# A nanobody against ribosomal protein uL30m

The surface this nanobody covers is mostly helical, bordered by loops and a patch of β-strand. It belongs to uL30m, a protein of the large ribosomal subunit, here from Mytilinidiaceae; the sequence may represent just one domain.

Target: MAYFRITLMRSAIGLPAQRKGVLAALGLRKRMATVYHPVTPDVAGQIMAVKELLDVAEVETALTKAEMKDQRRPERGYVVERRAGAGLE

Starting nanobody: QVQLQESGGGLVQAGGSLRLSCAASGITISDSVMAWYRQTPGKQRERIAIIIDERLKFYVDSVKGRFTISRDDAKNTMYLQMNSLIPEDTAVYYCNLFRYSPDNNTSFWGRGTQVTVSS

Co-folded model of the target and the binder:
């Protein structure tokens, strides 16, 4: 199963509450945070709504919290997000 | 009212190619995620490709390298180019439009078009 790897590239400061809500739903709290979500229409739609702030790539596996720790220092603020089920799949 | 109309399906020999089209009316596709699904009898509908825009396209492994999803927002139409077809690709192919909204997500489906790949 493929995953979106999503990194928030720019600050959400000053954005309308609706766009901040989309980022929160994706689990993106801080600039340069990275999360993984399964490739689904729901997640794709959320990406589309804020894509100008994001860097998106397709990856074969989502990194766990432990794997992200091995790649980067913990104080960089990476957030591991669990996949939420969507009824559209 | 929103309608999605698939076309381009049919019978093709293994190794052949088909191009499916999905024309949308009653809604502009430019703000929407588009996808192709397929379904064989007795199985659940499978999403095979998603397109956000021409730079963000995603495929299931069984079709990668053989199928290409694209969209032409000016023509309000999505496409699926299917190359190197095999009998396992035989299915009804459905167009899907997904519109994200903070208040309400909406999903629209076409009626489907049959693709049959003979050996």

Numbering runs sequentially along each chain, without an antibody scheme, and all mutations are in the nanobody. Every structure and effect described here comes from a prediction model, and binding has not been measured. Each design is built on the running best and compared with it.

## CDR1 and CDR3

Problem: Binder S32 in CDR1 grazes target M48, and P102 in CDR3 rests on target Q18. What does S32A + P102L do?

Solution: It scores above the starting design and becomes the running best. A32 still only grazes M48, while L102 reaches target V22 as well as Q18, and binder Y100 loses target A49. Leucine's longer hydrophobic side chain plausibly suits this helix, though the two mutations are not tested separately.

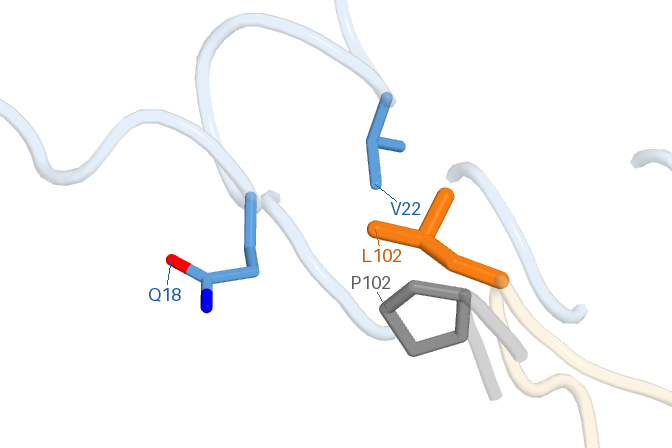
P102L beside target Q18 and V22, with the old side chain gray, the new one orange and target residues blue. These views use one predicted model apiece and draw its polar contacts as dashes; the text follows the consensus of the predictions, so the two can differ.

Problem: In CDR3, N104 has no lasting target contact and N105 brushes target D42. How does N104G + N105S fare?

Solution: The pair is predicted to be helpful and is carried forward. Neither new residue touches the target steadily, and binder I50 loses target P41, so the contacts do not explain the gain.

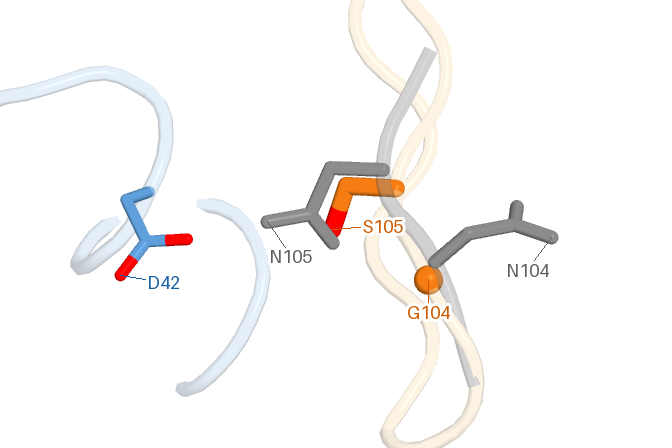
N104G + N105S near target D42.

## CDR2 and the neighbouring loops

Problem: L56 in CDR2 lies against V56 on a target strand. What happens with L56F?

Solution: The design is inferior by the score and is dropped. F56 touches the same valine and gains no partner. A rigid ring may fit here less comfortably than leucine.

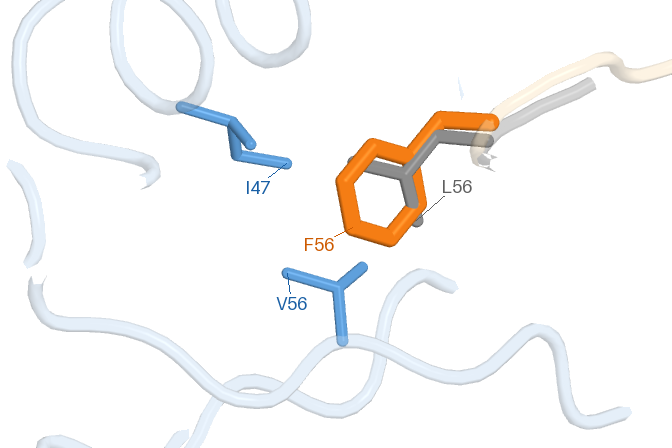
L56F with target I47 and V56.

Problem: F58 in CDR2 contacts target F4 and E58, and Y100 in CDR3 covers target G45 and Q46. What follows from F58N + Y100T?

Solution: This design is far less likely to bind, by the model. N58 meets target V39, and T100 keeps only G45. Binder I52 gains target F4, but binder R47 and L102 lose target P41 and G21 respectively, and the salt bridge from binder K64 to target E58 breaks. Poorer coverage of the helix may contribute, though either mutation could be responsible.

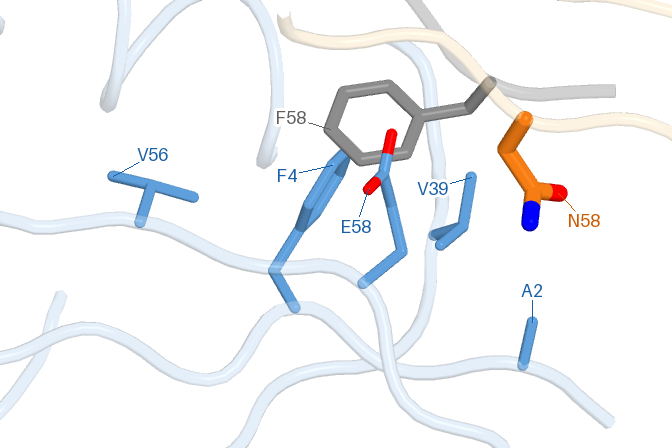
F58N among target A2, F4, V39, V56 and E58.

Problem: V33 in CDR1 sits on target A44, while L102 now spans target Q18, G21 and V22. What is the effect of V33P + L102V?

Solution: It scores far below the running best. P33 adds target G45 and binder I52 gains target F4, but V102 holds only Q18. Valine seems too short to span the helix, and proline may also strain CDR1.

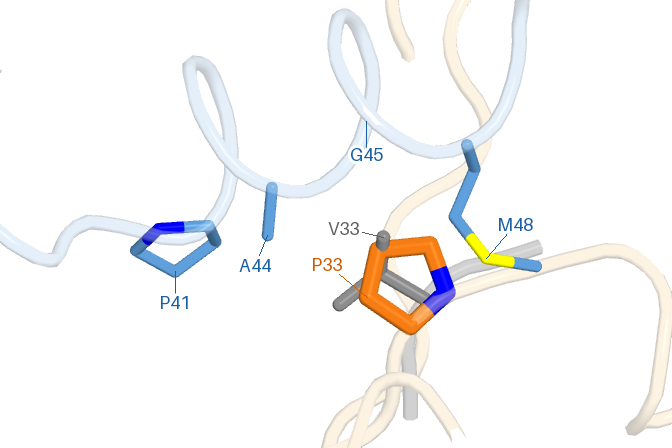
V33P with target P41, A44, G45 and M48.

Problem: Binder F58 lies against target F4 and E58. How does F58S compare?

Solution: It is expected to enhance affinity and becomes the running best. S58 contacts target V39 and E58, hydrogen bonding to the latter. Binder I52 and L56 settle onto target F4, and I50 regains target P41, although K64 loses its salt bridge to E58. Serine probably offers the glutamate a polar partner while leaving room for its neighbours to close in.

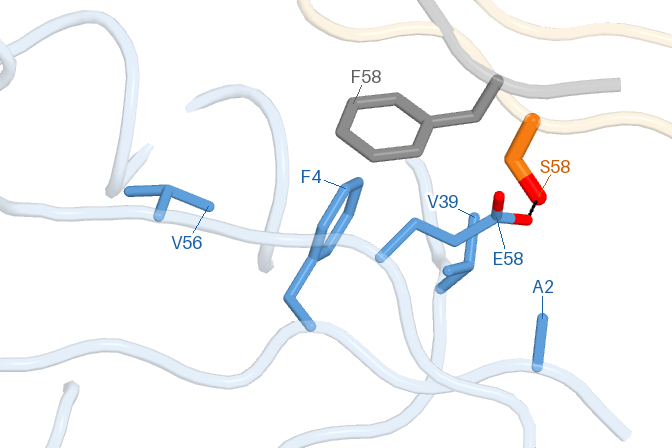
F58S among target A2, F4, V39, V56 and E58.

## The helical face and its borders

Problem: Binder Y100 lies across target V22, G45 and Q46. What does Y100I do?

Solution: The model makes this design less likely to bind. I100 keeps G45 and Q46 but misses V22, and binder L102 comes off target G21 and V22. Tyrosine's ring appears to bridge the two helices and support the neighbouring leucine.

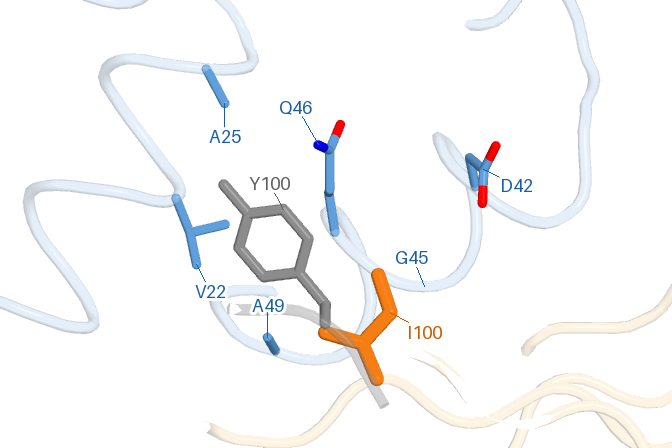
Y100I facing target V22, A25, D42, G45, Q46 and A49.

Problem: Binder S58 touches target V39 and hydrogen bonds to target E58. What comes of S58G?

Solution: The mutation is predicted to be harmful. G58 only skims E58, the hydrogen bond is gone, and binder I52 leaves target F4. Smallness alone seems insufficient: the hydroxyl probably matters, and glycine may loosen the backbone.

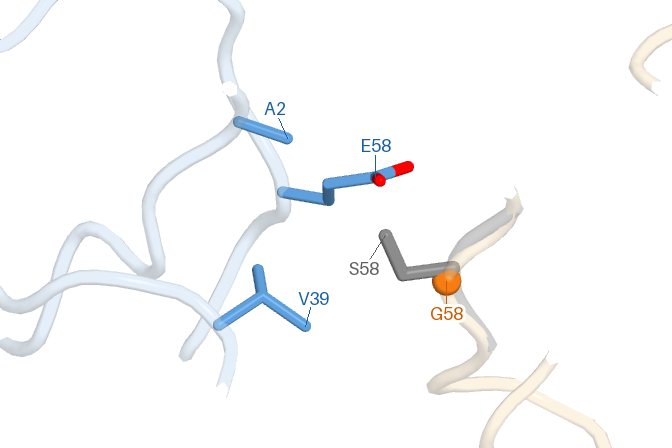
S58G near target A2, V39 and E58.

Problem: S30 in CDR1 makes marginal contact with target M48. How does S30F fare?

Solution: It scores about level with the running best and is not kept. F30 is just as marginal against M48, suggesting that the ring finds little surface to cover.

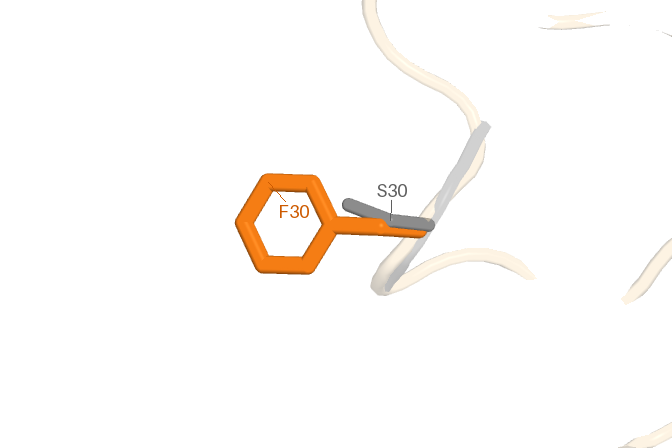
S30F, with no target residue close enough to be drawn.

Problem: Binder S58 contacts target V39 and E58, and Y100 covers target V22, G45 and Q46. What about S58M + Y100W?

Solution: The pair is expected to reduce affinity greatly. M58 adds target F4, W100 adds target D42 and A49, and binder K64 regains its salt bridge to E58, but the serine's hydrogen bond disappears. That loss, or crowding by the larger side chains, may outweigh the wider contact.

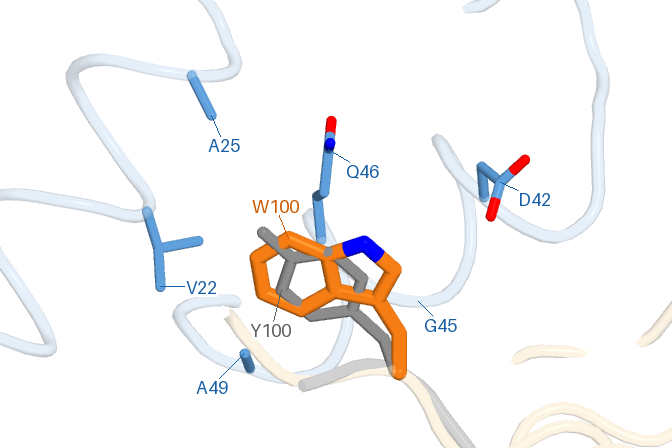
Y100W facing target V22, A25, D42, G45, Q46 and A49.

Problem: F98 in CDR3 rests on target P41 and D42, at the start of a helix. What happens with F98V?

Solution: By the score, the design is far inferior. V98 retains only P41, and binder L102 loses target G21. Aromatic rings stack well on proline, and this one may also position the rest of CDR3.

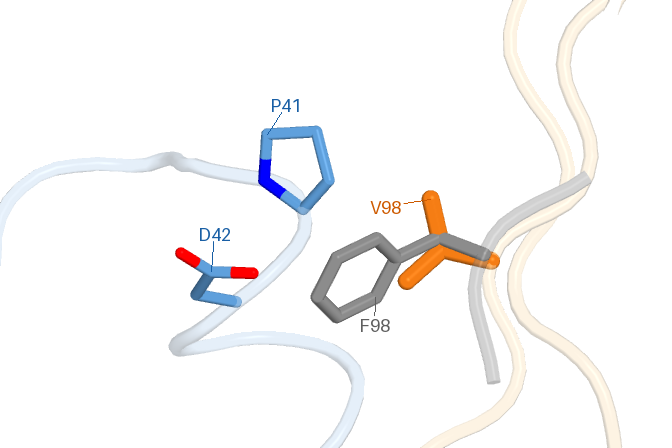
F98V beside target P41 and D42.

Problem: In CDR1, D31 brushes target M48 and V33 contacts target A44. What does D31R + V33P do?

Solution: It scores below the running best. R31 stays peripheral, P33 extends to target G45 and M48, and binder L56 gains target A57. These contacts do not account for the decline. Proline's backbone constraint could, but its effect is never isolated.

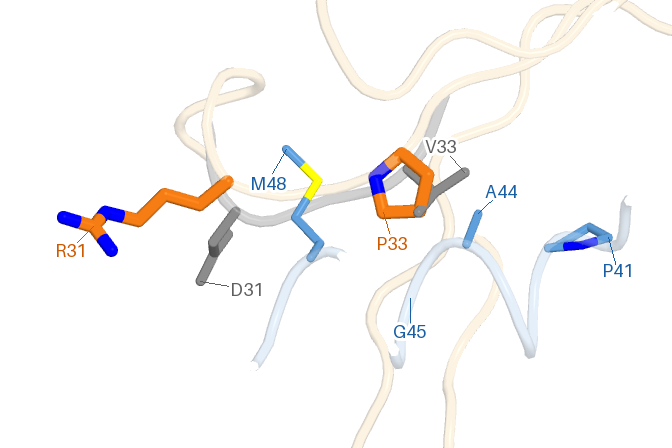
D31R + V33P with target P41, A44, G45 and M48.

Problem: D53 in CDR2 forms a salt bridge with target K51, and Y100 lies on target V22, G45 and Q46. How does D53N + Y100P compare?

Solution: The combination is predicted to be very harmful. Uncharged N53 hardly meets K51, P100 keeps only G45, and binder L102 loses target G21 and V22. The lost charge pair and the uncovered helices are both plausible causes.

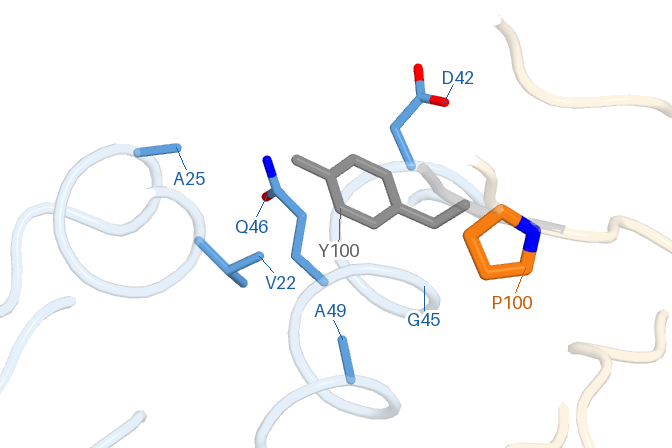
Y100P facing target V22, A25, D42, G45, Q46 and A49.

## From the strands to target P41 and D42

Problem: R55 in CDR2 has no persistent target contact, while S58 touches target V39 and hydrogen bonds to target E58. What follows from R55G + S58F?

Solution: Affinity is expected to fall. G55 also stays clear of the target. F58 takes over target F4 from binder I52 and L56, and the hydrogen bond goes as binder K64's salt bridge to E58 returns. This largely reverses F58S, which probably explains the result, though R55G may contribute.

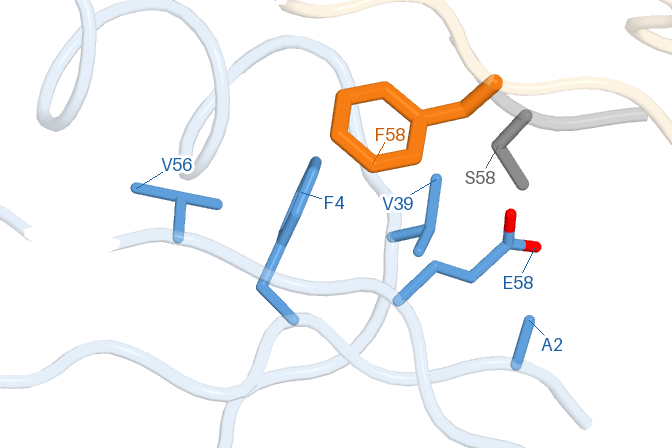
S58F among target A2, F4, V39, V56 and E58.

Problem: Binder L56 contacts target F4 and V56, and F98 contacts target P41 and D42. What is the effect of L56F + F98Y?

Solution: The design is less likely to bind, by the model. Y98 adds a hydrogen bond to D42, and binder D61 moves away from the like-charged target E60. However, F56 loses F4, and binder S58 sits less snugly against target E58. L56F alone also scores lower, so tyrosine's own effect remains uncertain.

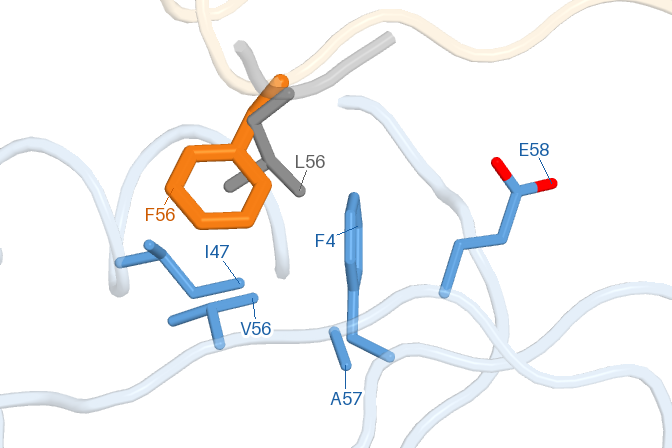
L56F with target F4, I47, V56, A57 and E58.

Problem: I50 in CDR2 and F98 in CDR3 both press on target P41, with F98 also reaching target D42. How does I50V + F98N fare?

Solution: It scores well below the running best, a large drop. V50 leaves P41 and merely skims target V39 and A44, while N98 keeps only P41. Shrinking both side chains likely leaves the proline poorly enclosed.

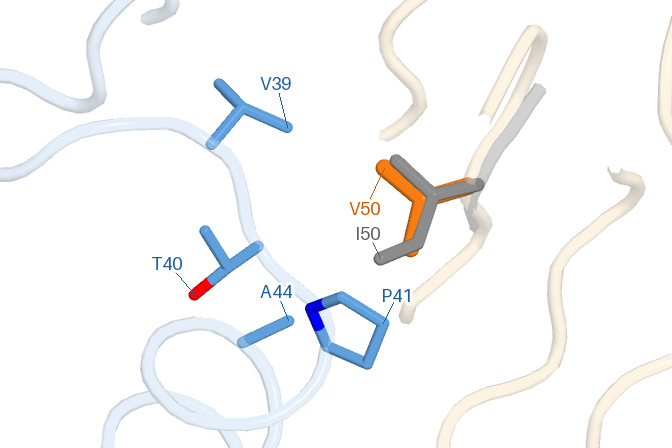
I50V near target V39, T40, P41 and A44.

Problem: Binder L102 spans target Q18, G21 and V22, and S105 grazes target D42. What comes of L102G + S105Y?

Solution: A large loss of affinity is predicted. Y105 leans on D42 and binder L56 gains target A57, but G102 has only a faint contact with Q18. Losing leucine's hold on the helix is the likelier cause, although the pair is not separated.

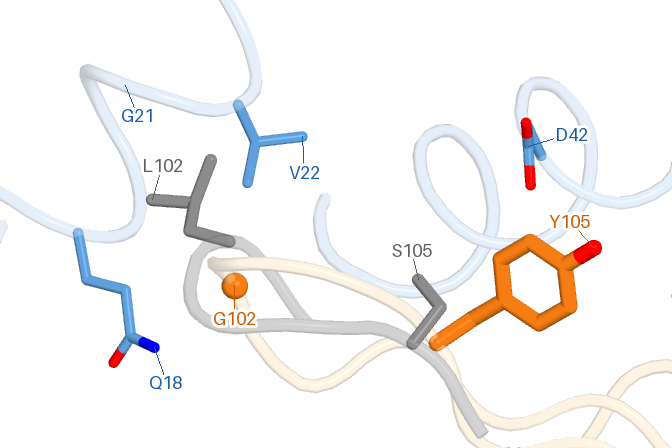
L102G + S105Y with target Q18, G21, V22 and D42.

Problem: Binder F98 covers target P41 and D42, with S105 at the fringe of D42. What does F98D + S105E do?

Solution: The result is far inferior by the score. D98 scarcely reaches P41, and E105 puts a negative charge beside D42. Binder V33 and L56 gain target M48 and A57 respectively, but Y100 and L102 lose target V22, and L102 also loses G21. Repulsion and the missing ring probably unseat CDR3.

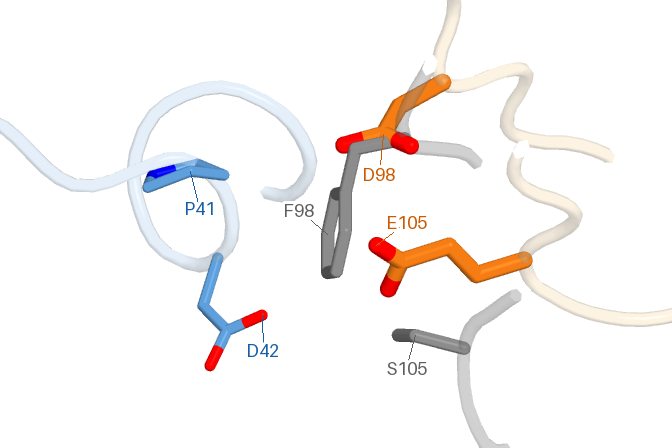
F98D + S105E beside target P41 and D42.

## The whole interface

The best design carries S32A + F58S + P102L + N104G + N105S. It scores far above the start, and its interface is predicted with confidence.

Final nanobody: QVQLQESGGGLVQAGGSLRLSCAASGITISDAVMAWYRQTPGKQRERIAIIIDERLKSYVDSVKGRFTISRDDAKNTMYLQMNSLIPEDTAVYYCNLFRYSLDGSTSFWGRGTQVTVSS

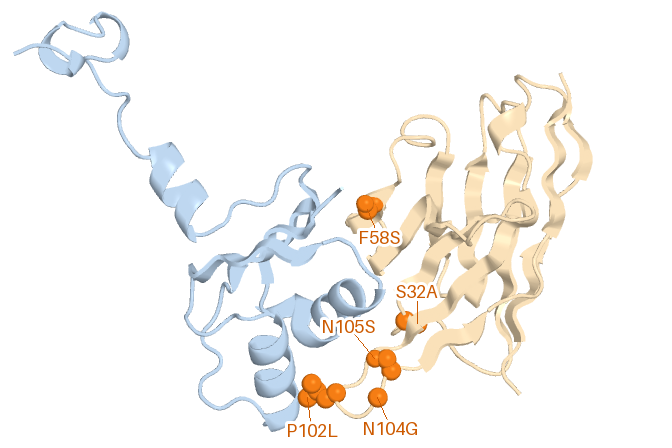
The final complex, with the target pale blue, the binder pale orange and side chains that differ from the start as orange spheres.

On the helical face, the predictions favor three large CDR3 side chains: phenylalanine at 98 on target P41 and D42, tyrosine at 100 across target V22, G45 and Q46, and leucine at 102 along target Q18, G21 and V22.

Toward the strands, they favor a small hydrogen-bonding serine at binder 58 for target E58, with leucine at 56 on target F4 and V56. Aliphatic binder V33, I50 and I52 cover target P41, A44, I47 and M48 between them. The modelled polar links include binder D53 to target K51, R47 to the backbone of target V39, and K64 to target E60, although binder D61 sits near that same negative charge.

The predictions argue against smaller side chains at binder 98, 100 and 102, and against phenylalanine at 56 or 58 and glycine at 58. From paired mutations only, they also discourage proline at 33, tryptophan at 100, neutralizing D53 and placing acids near target D42.